# Mutating a minibinder against a DUF1249 protein

The target is a DUF1249 domain-containing protein from Gammaproteobacteria, and the sequence used here may cover just one domain of it. Its binding site is a largely helical surface, rich in aromatic and aliphatic side chains, with contributions from strands and loops.

Target sequence: MNFSAAETTAKLQQRERSLFMRKLVRHNLTSLMGLYEENSSLLFRLIPEIRSLEVGSEQQLENPLPLILKIQEQSPYTTTLNLTHRFIGESGEEEEPSAKIRLYYDSDQAEVLSMSQGESLRSFLSLIKSGEENLDARWRLNLFLNHWLRYCLEQGYQF

Starting binder, 63 residues: MSKQKLEYLKLIVKILIRAVIQLSGDEPDPDEKISLMNQILRYLGVDDLTPEEKEELEEVVEQ

Modelled complex:
Amino acid sequence: MNFSAAETTAKLQQRERSLFMRKLVRHNLTSLMGLYEENSSLLFRLIPEIRSLEVGSEQQLENPLPLILKIQEQSPYTTTLNLTHRFIGESGEEEEPSAKIRLYYDSDQAEVLSMSQGESLRSFLSLIKSGEENLDARWRLNLFLNHWLRYCLEQGYQF
Amino acid sequence: MSKQKLEYLKLIVKILIRAVIQLSGDEPDPDEKISLMNQILRYLGVDDLTPEEKEELEEVVEQ
């Protein structure tokens, strides 16, 4: 056998990475439009009075982790809001995840306009790789939002 | 670590594990879930969990 211990270890690490990627690739993709529609529905469950909240209003839920809602824009057909978790870490106050989201009432859709690139988003993007990153960028952000909103509802958050 | 940091890790691990399960289409067994959790913690640079903190995260993954 001509393999060194270092070469054997590198091959094992590559196999683990390859198995993980095959598990990720075997997935039942929700279309981007489907994610937009699901996220709108989840946001209404999280924020039942969303259309009547005043611009500039801010609400905070405390448990299990502070969750902050701020209304940035209201119009007859849209709401733009910011949703943020805030917590005290070892280095002080941190805000992550944090997303700017727009709802469109004429189509019952919601999309992520921007999301802060903290450790959670970077970890998510590292686990979810694509050879066509431009095609997947909006899809990945809205998938993250989808699971974030589901977690919030499971924990009993409601504004 | 602080209590709020631990709650943040629970949130992140659960979001990421559930996203991976949805993408894979298969329910992983408990050992595979723990392996995914450990990989996520490695990406997050978390290397100082007490045994009790690790058990709390493992419980979240199993739900």

All structures and outcomes described here are model predictions, and none comes from an experiment.

The binder's first helix supplies most of the starting interface. Binder Q4 and Y8 lie against target F87, binder I15 meets target F144, H147 and W148, and binder L23 reaches target W139. The second helix adds contacts with target F20, K23 and L127. Each variant is built on, and compared with, the reference, meaning the best design up to that point.

## Variant 1: Y8→L/Q39→W

Y8→L/Q39→W is predicted to impair binding severely. In the first helix, binder Y8 rests against target F87 and E96 and hydrogen-bonds to the latter. Leucine keeps these neighbours and adds target L65, but has no hydroxyl for the bond. In the second helix, binder Q39 has no lasting partner, whereas tryptophan reaches target Q13 and L127. Binder S2 also loses its hydrogen bond to the target I88 backbone. The lost polar contacts may matter, but neither mutation is tested alone, and both are dropped.

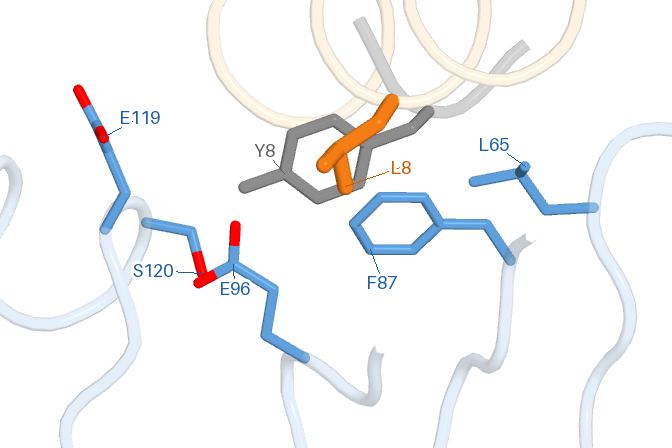
Binder Y8→L, with the old side chain in gray, the new one in orange, and target residues including L65, F87 and E96 in blue. Only one of the repeated predictions is pictured each time, with dashes for its possible hydrogen bonds; the description keeps to bonds found in a majority of the models.

## Variant 2: I15→L/I40→L

With I15→L/I40→L, predicted affinity is much lower. Binder L15 meets the same target residues as isoleucine: F144, H147 and W148. In the second helix, binder I40 lies against target L127, while its replacement only grazes target S123. Moving a side-chain branch may spoil the fit at either position. The starting design remains the reference.

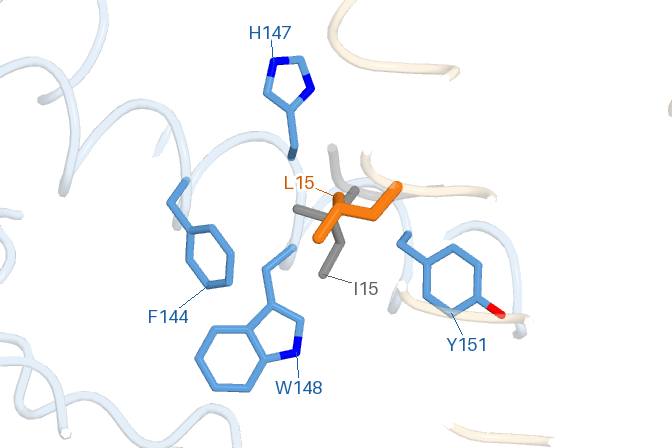
Binder I15→L among target F144, H147, W148 and Y151.

## Variant 3: I15→V/L44→F

I15→V/L44→F is predicted to improve binding. Valine retains isoleucine's contacts with target F144, H147 and W148 and adds Y151. At position 44 of the binder's second helix, leucine's contact with target E119 gives way to phenylalanine against target S120 and L121. Binder A19 also gains target L143. A compact branched residue may suit the aromatic cluster, and the new ring finds a more hydrophobic neighbour, but their contributions cannot be separated. Both mutations enter the reference.

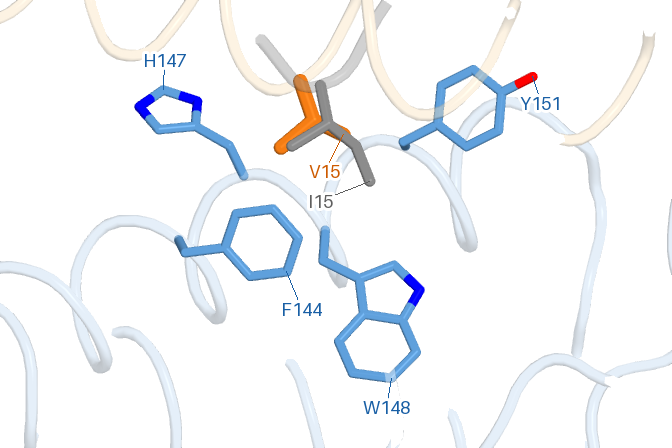
Binder I15→V among target F144, H147, W148 and Y151.

## Variant 4: R18→K

R18→K leaves predicted affinity about the same. Binder R18, in the first helix, leans on target H147 and forms a salt bridge with target E154. The shorter lysine keeps only the histidine contact, which suggests that the salt bridge contributes little. The reference retains arginine.

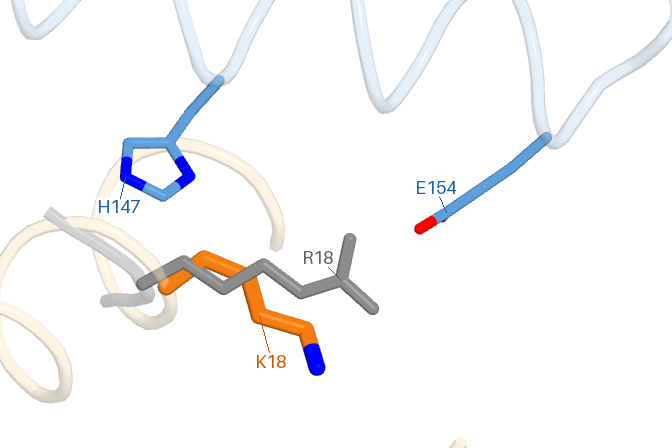
Binder R18→K beside target H147 and E154.

## Variant 5: L11→Q/V20→I

L11→Q/V20→I is strongly disfavored by the calculation. In the reference's first helix, L11 sits against target H85 and Y151, and V20 against target F124. The variant cannot be placed reliably on the target, so its contacts are unknown. A polar amide may be costly beside those rings, or isoleucine may crowd its site. Neither mutation is kept.

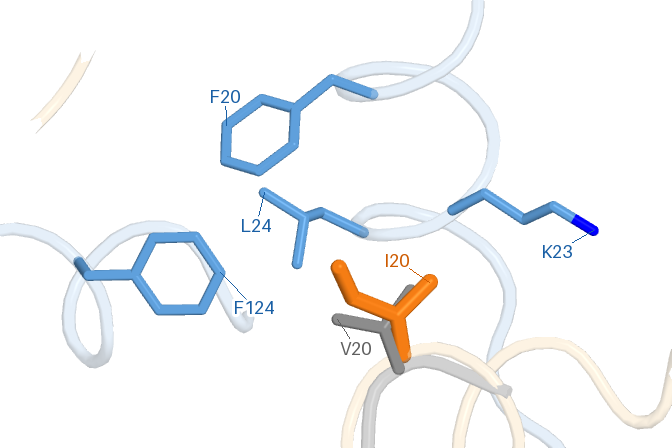
Binder V20→I, with the variant laid onto the earlier design's pose, near target F20, K23, L24 and F124.

## Variant 6: Q22→D

By the score, Q22→D is level with the reference. Binder Q22, late in the first helix, hydrogen-bonds to target T30 and H147. Aspartate loses T30 but still bonds to H147 and lies against it. Elsewhere, binder L23 gains contacts with target R26 and the H27 backbone, and binder S35 bonds to target E16. These gains may offset the loss. Glutamine stays.

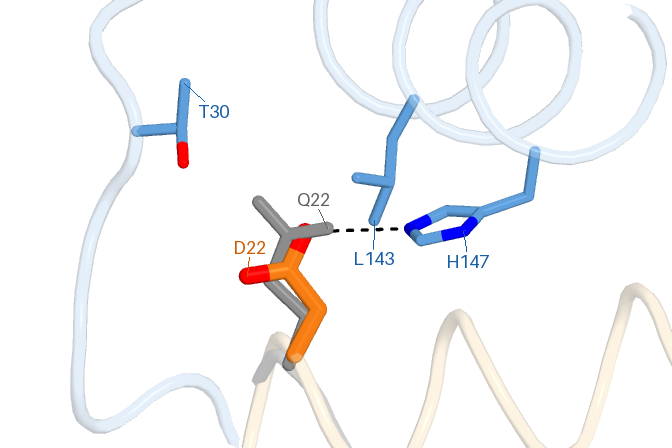
Binder Q22→D with target T30, L143 and H147.

## Variant 7: L16→T/R18→S

L16→T/R18→S has little predicted effect on binding. Binder L16, midway along the first helix, touches target L121, F124 and F144, while threonine touches F124 and L127. Binder S18 gives up arginine's salt bridge and hydrogen-bonds to target H147. The binder shifts, bringing its Y8 and I12 onto target S120 and taking its V15 off target Y151. The rearrangement seems to accommodate the smaller side chains, but the pair is not adopted.

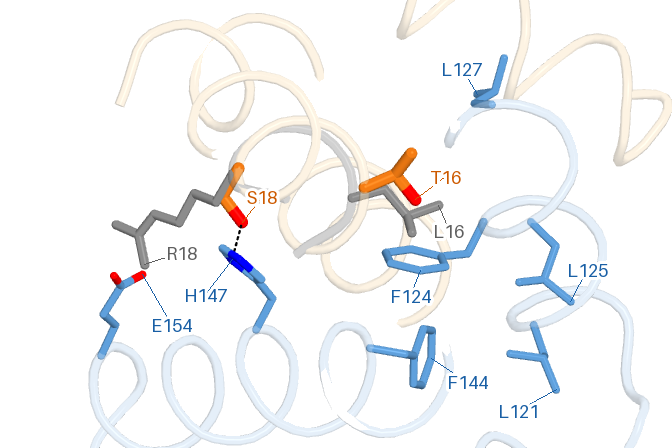
Binder L16→T/R18→S with target residues including L121, F124, L127, F144, H147 and E154.

## Variant 8: D26→R

The calculation is essentially indifferent to D26→R. Binder D26, in the loop between the helices, forms a salt bridge with target R26. Reversing the charge removes that pairing, and the new arginine finds no stable partner. Binder I12 meanwhile gains target F144. The bridge appears dispensable, perhaps because water competes for both charges. The reference is unchanged.

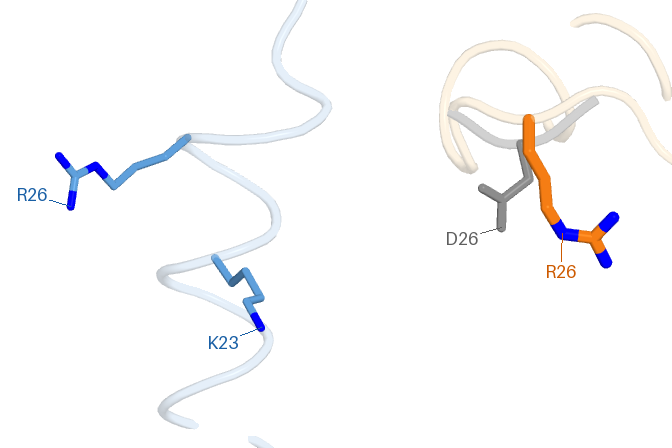
Binder D26→R near target K23 and R26.

## Variant 9: L16→E

Predicted affinity holds roughly steady with L16→E. Glutamate loses leucine's contact with target L121 but stays against F124 and F144, and it hydrogen-bonds to target S123 and the F124 backbone. Its methylene groups may stand in for part of the leucine while polar partners accommodate its tip, which would explain why a charge is tolerated here. Leucine is retained.

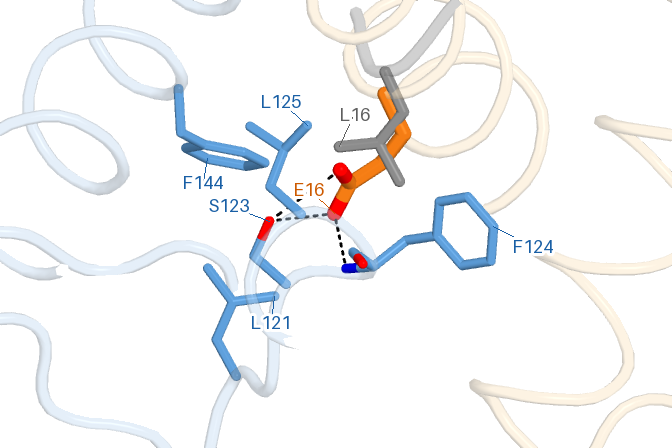
Binder L16→E with target L121, S123, F124, L125 and F144.

## Variant 10: Q39→K

Q39→K is neither favored nor disfavored by the calculation. In the current reference, binder Q39 lies against target F20, whereas lysine makes no persistent contact. This second-helix contact therefore seems to count for little, and the mutation is set aside.

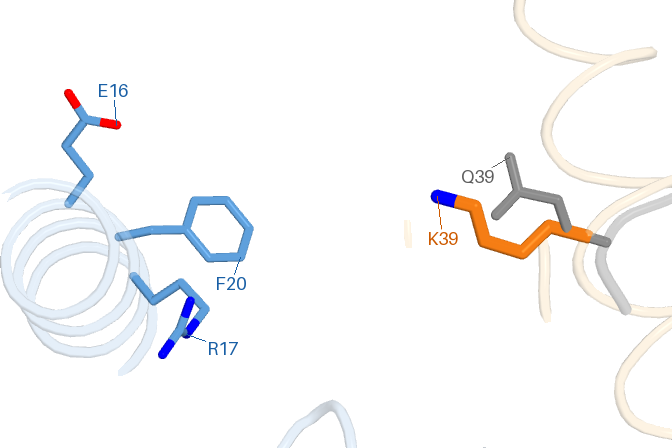
Binder Q39→K near target E16, R17 and F20.

## Variant 11: R42→E/Y43→I

R42→E/Y43→I is comparable to the reference by the score. Binder position 42, in the second helix, has no lasting target contact with either charge. Binder Y43 lies against target F124 and L127. Isoleucine keeps F124, trades L127 for S120, and preserves the backbone hydrogen bond to target S120. An aromatic ring appears unnecessary here, though neither mutation is carried forward.

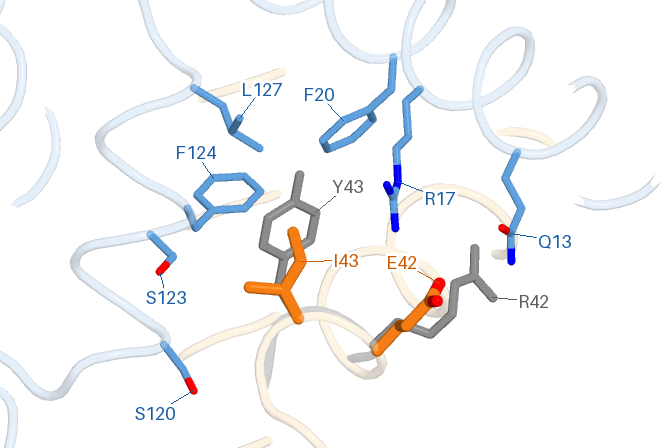
Binder R42→E/Y43→I with target residues including S120, S123, F124 and L127.

## Variant 12: Q22→H/F44→N

Q22→H/F44→N makes little difference to predicted binding. Histidine keeps glutamine's hydrogen bond to target H147, loses the one to T30, and rests against target L143 and H147. Asparagine replaces phenylalanine's contacts at target S120 and L121 with a hydrogen bond to S123. The binder also shifts, so new contacts may compensate for the missing ring. The reference keeps Q22 and F44.

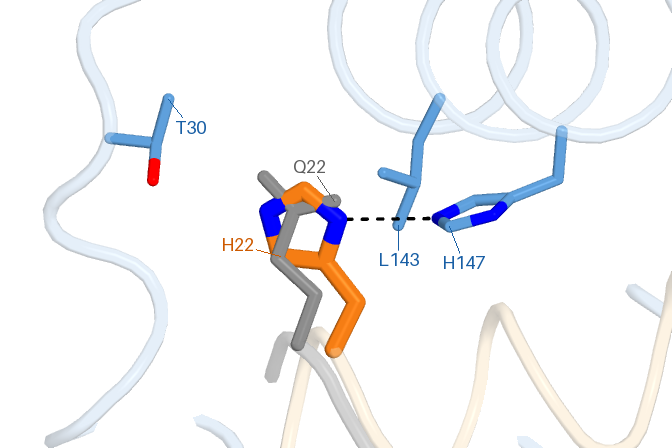
Binder Q22→H with target T30, L143 and H147.

## Variant 13: L16→Y/R18→K

L16→Y/R18→K is inferior by the score. Of leucine's target partners L121, F124 and F144, tyrosine retains only F124. Binder K18 loses the salt bridge to target E154, which binder K14 takes up. Binder V15 also loses target W148 and Y151, and binder L23 loses target I128. Since R18→K alone is neutral, tyrosine is the likelier cause, its bulk perhaps loosening the fit along the helix. The pair is rejected.

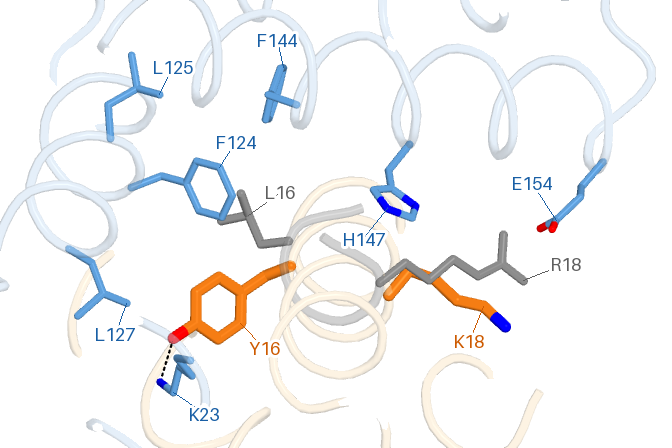
Binder L16→Y/R18→K with target residues including F124, F144, H147 and E154.

## Variant 14: R42→Y

With R42→Y, predicted affinity is essentially unchanged. Arginine has no regular partner, and tyrosine only brushes target R17, which binder Q39 now also contacts. Binder position 42 seems too peripheral for this exchange to matter, and arginine stays.

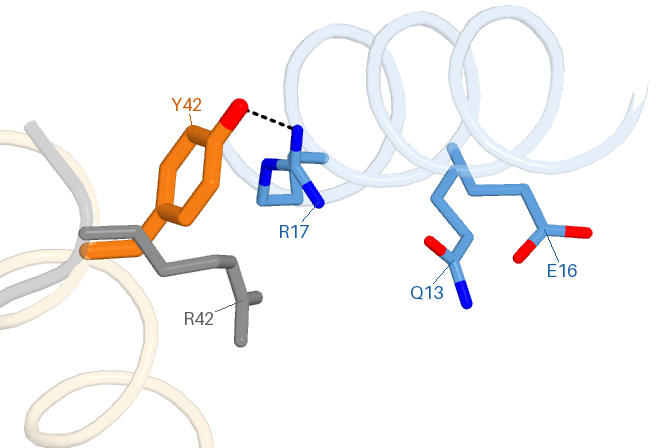
Binder R42→Y near target Q13, E16 and R17.

## Variant 15: L16→G/R42→W

L16→G/R42→W is predicted to impair binding greatly. Glycine reduces leucine's contacts with target L121, F124 and F144 to a glancing touch on F124. Binder W42, like the arginine before it, makes no sustained contact. Glycine is the more plausible cause, since it removes packing surface and tends to destabilize helices, but it is not tested alone. Both mutations are discarded.

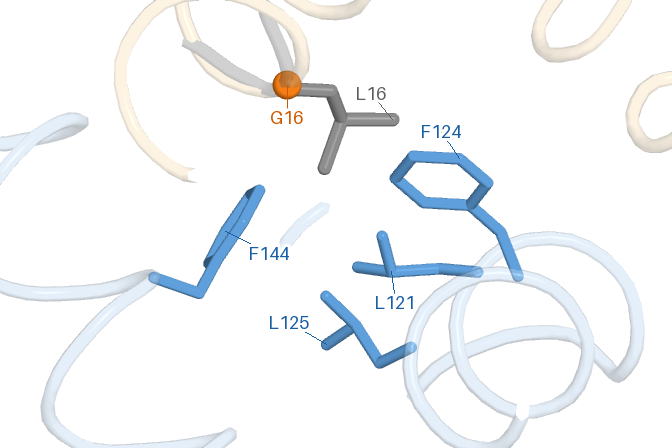
Binder L16→G with target L121, F124, L125 and F144.

## Variant 16: L23→V

Predicted affinity is higher with L23→V. At the end of the first helix, binder L23 contacts target I128, W139 and L143 and makes a backbone hydrogen bond to target N28. Valine keeps only I128 and W139, while binder I12 gains target F144. The contacts do not readily explain the gain, although a shorter side chain might let the helix settle more comfortably. The mutation joins the reference.

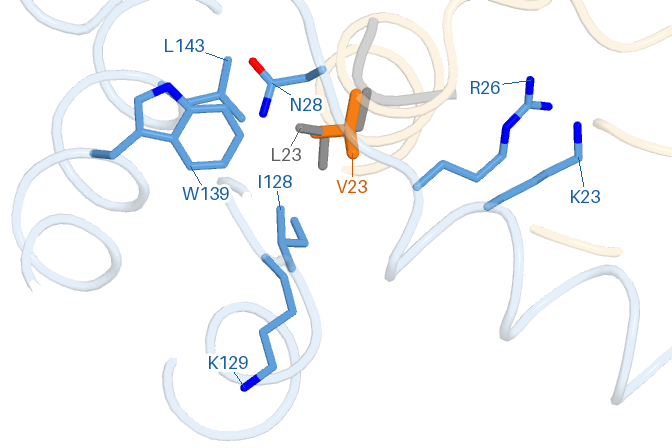
Binder L23→V with target residues including N28, I128, W139 and L143.

## Final design: I15→V/L23→V/L44→F

The best design overall carries I15→V/L23→V/L44→F. It is far superior to the starting binder by the score, and its interface is predicted with confidence.

Final sequence: MSKQKLEYLKLIVKVLIRAVIQVSGDEPDPDEKISLMNQILRYFGVDDLTPEEKEELEEVVEQ

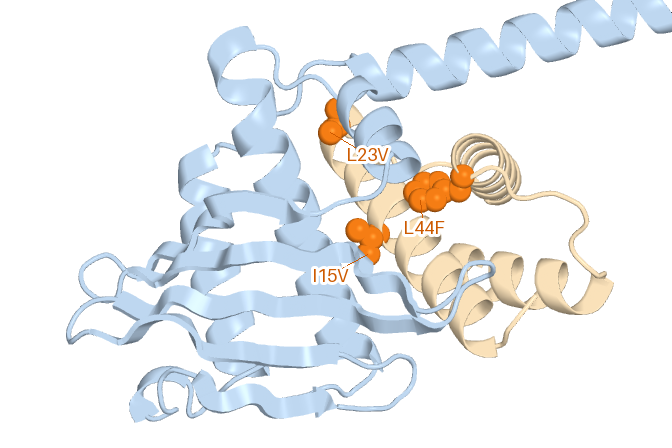
The whole final complex, with the target in pale blue, the binder in pale orange, and the side chains of I15→V/L23→V/L44→F as orange spheres.

## What this target wants from a binder

The predictions favor a first helix that presents compact hydrophobic side chains to the target's aromatic surface. Binder V15 sits among target F144, H147, W148 and Y151, and binder V23 meets target I128 and W139, although only the gain at position 23 is isolated. Binder Y8, L11, I12 and V20 extend this face. Binder position 16 appears to need moderate size more than strict hydrophobicity, accepting leucine, glutamate and, alongside S18, threonine. Every residue tried at binder position 22 hydrogen-bonds to target H147.

On the second helix, the favored design places I40, Y43 and F44 against the target stretch from S120 to L127. Rings at binder positions 43 and 44 are replaceable in the pairs tested. The salt bridges from binder positions 18 and 26, and the charge at 42, matter little to predicted affinity.

The predictions argue against tyrosine or glycine at binder position 16, with the caveat that each comes with a second mutation. They also strongly disfavor Y8→L/Q39→W, I15→L/I40→L and L11→Q/V20→I, pairs in which either member could be responsible.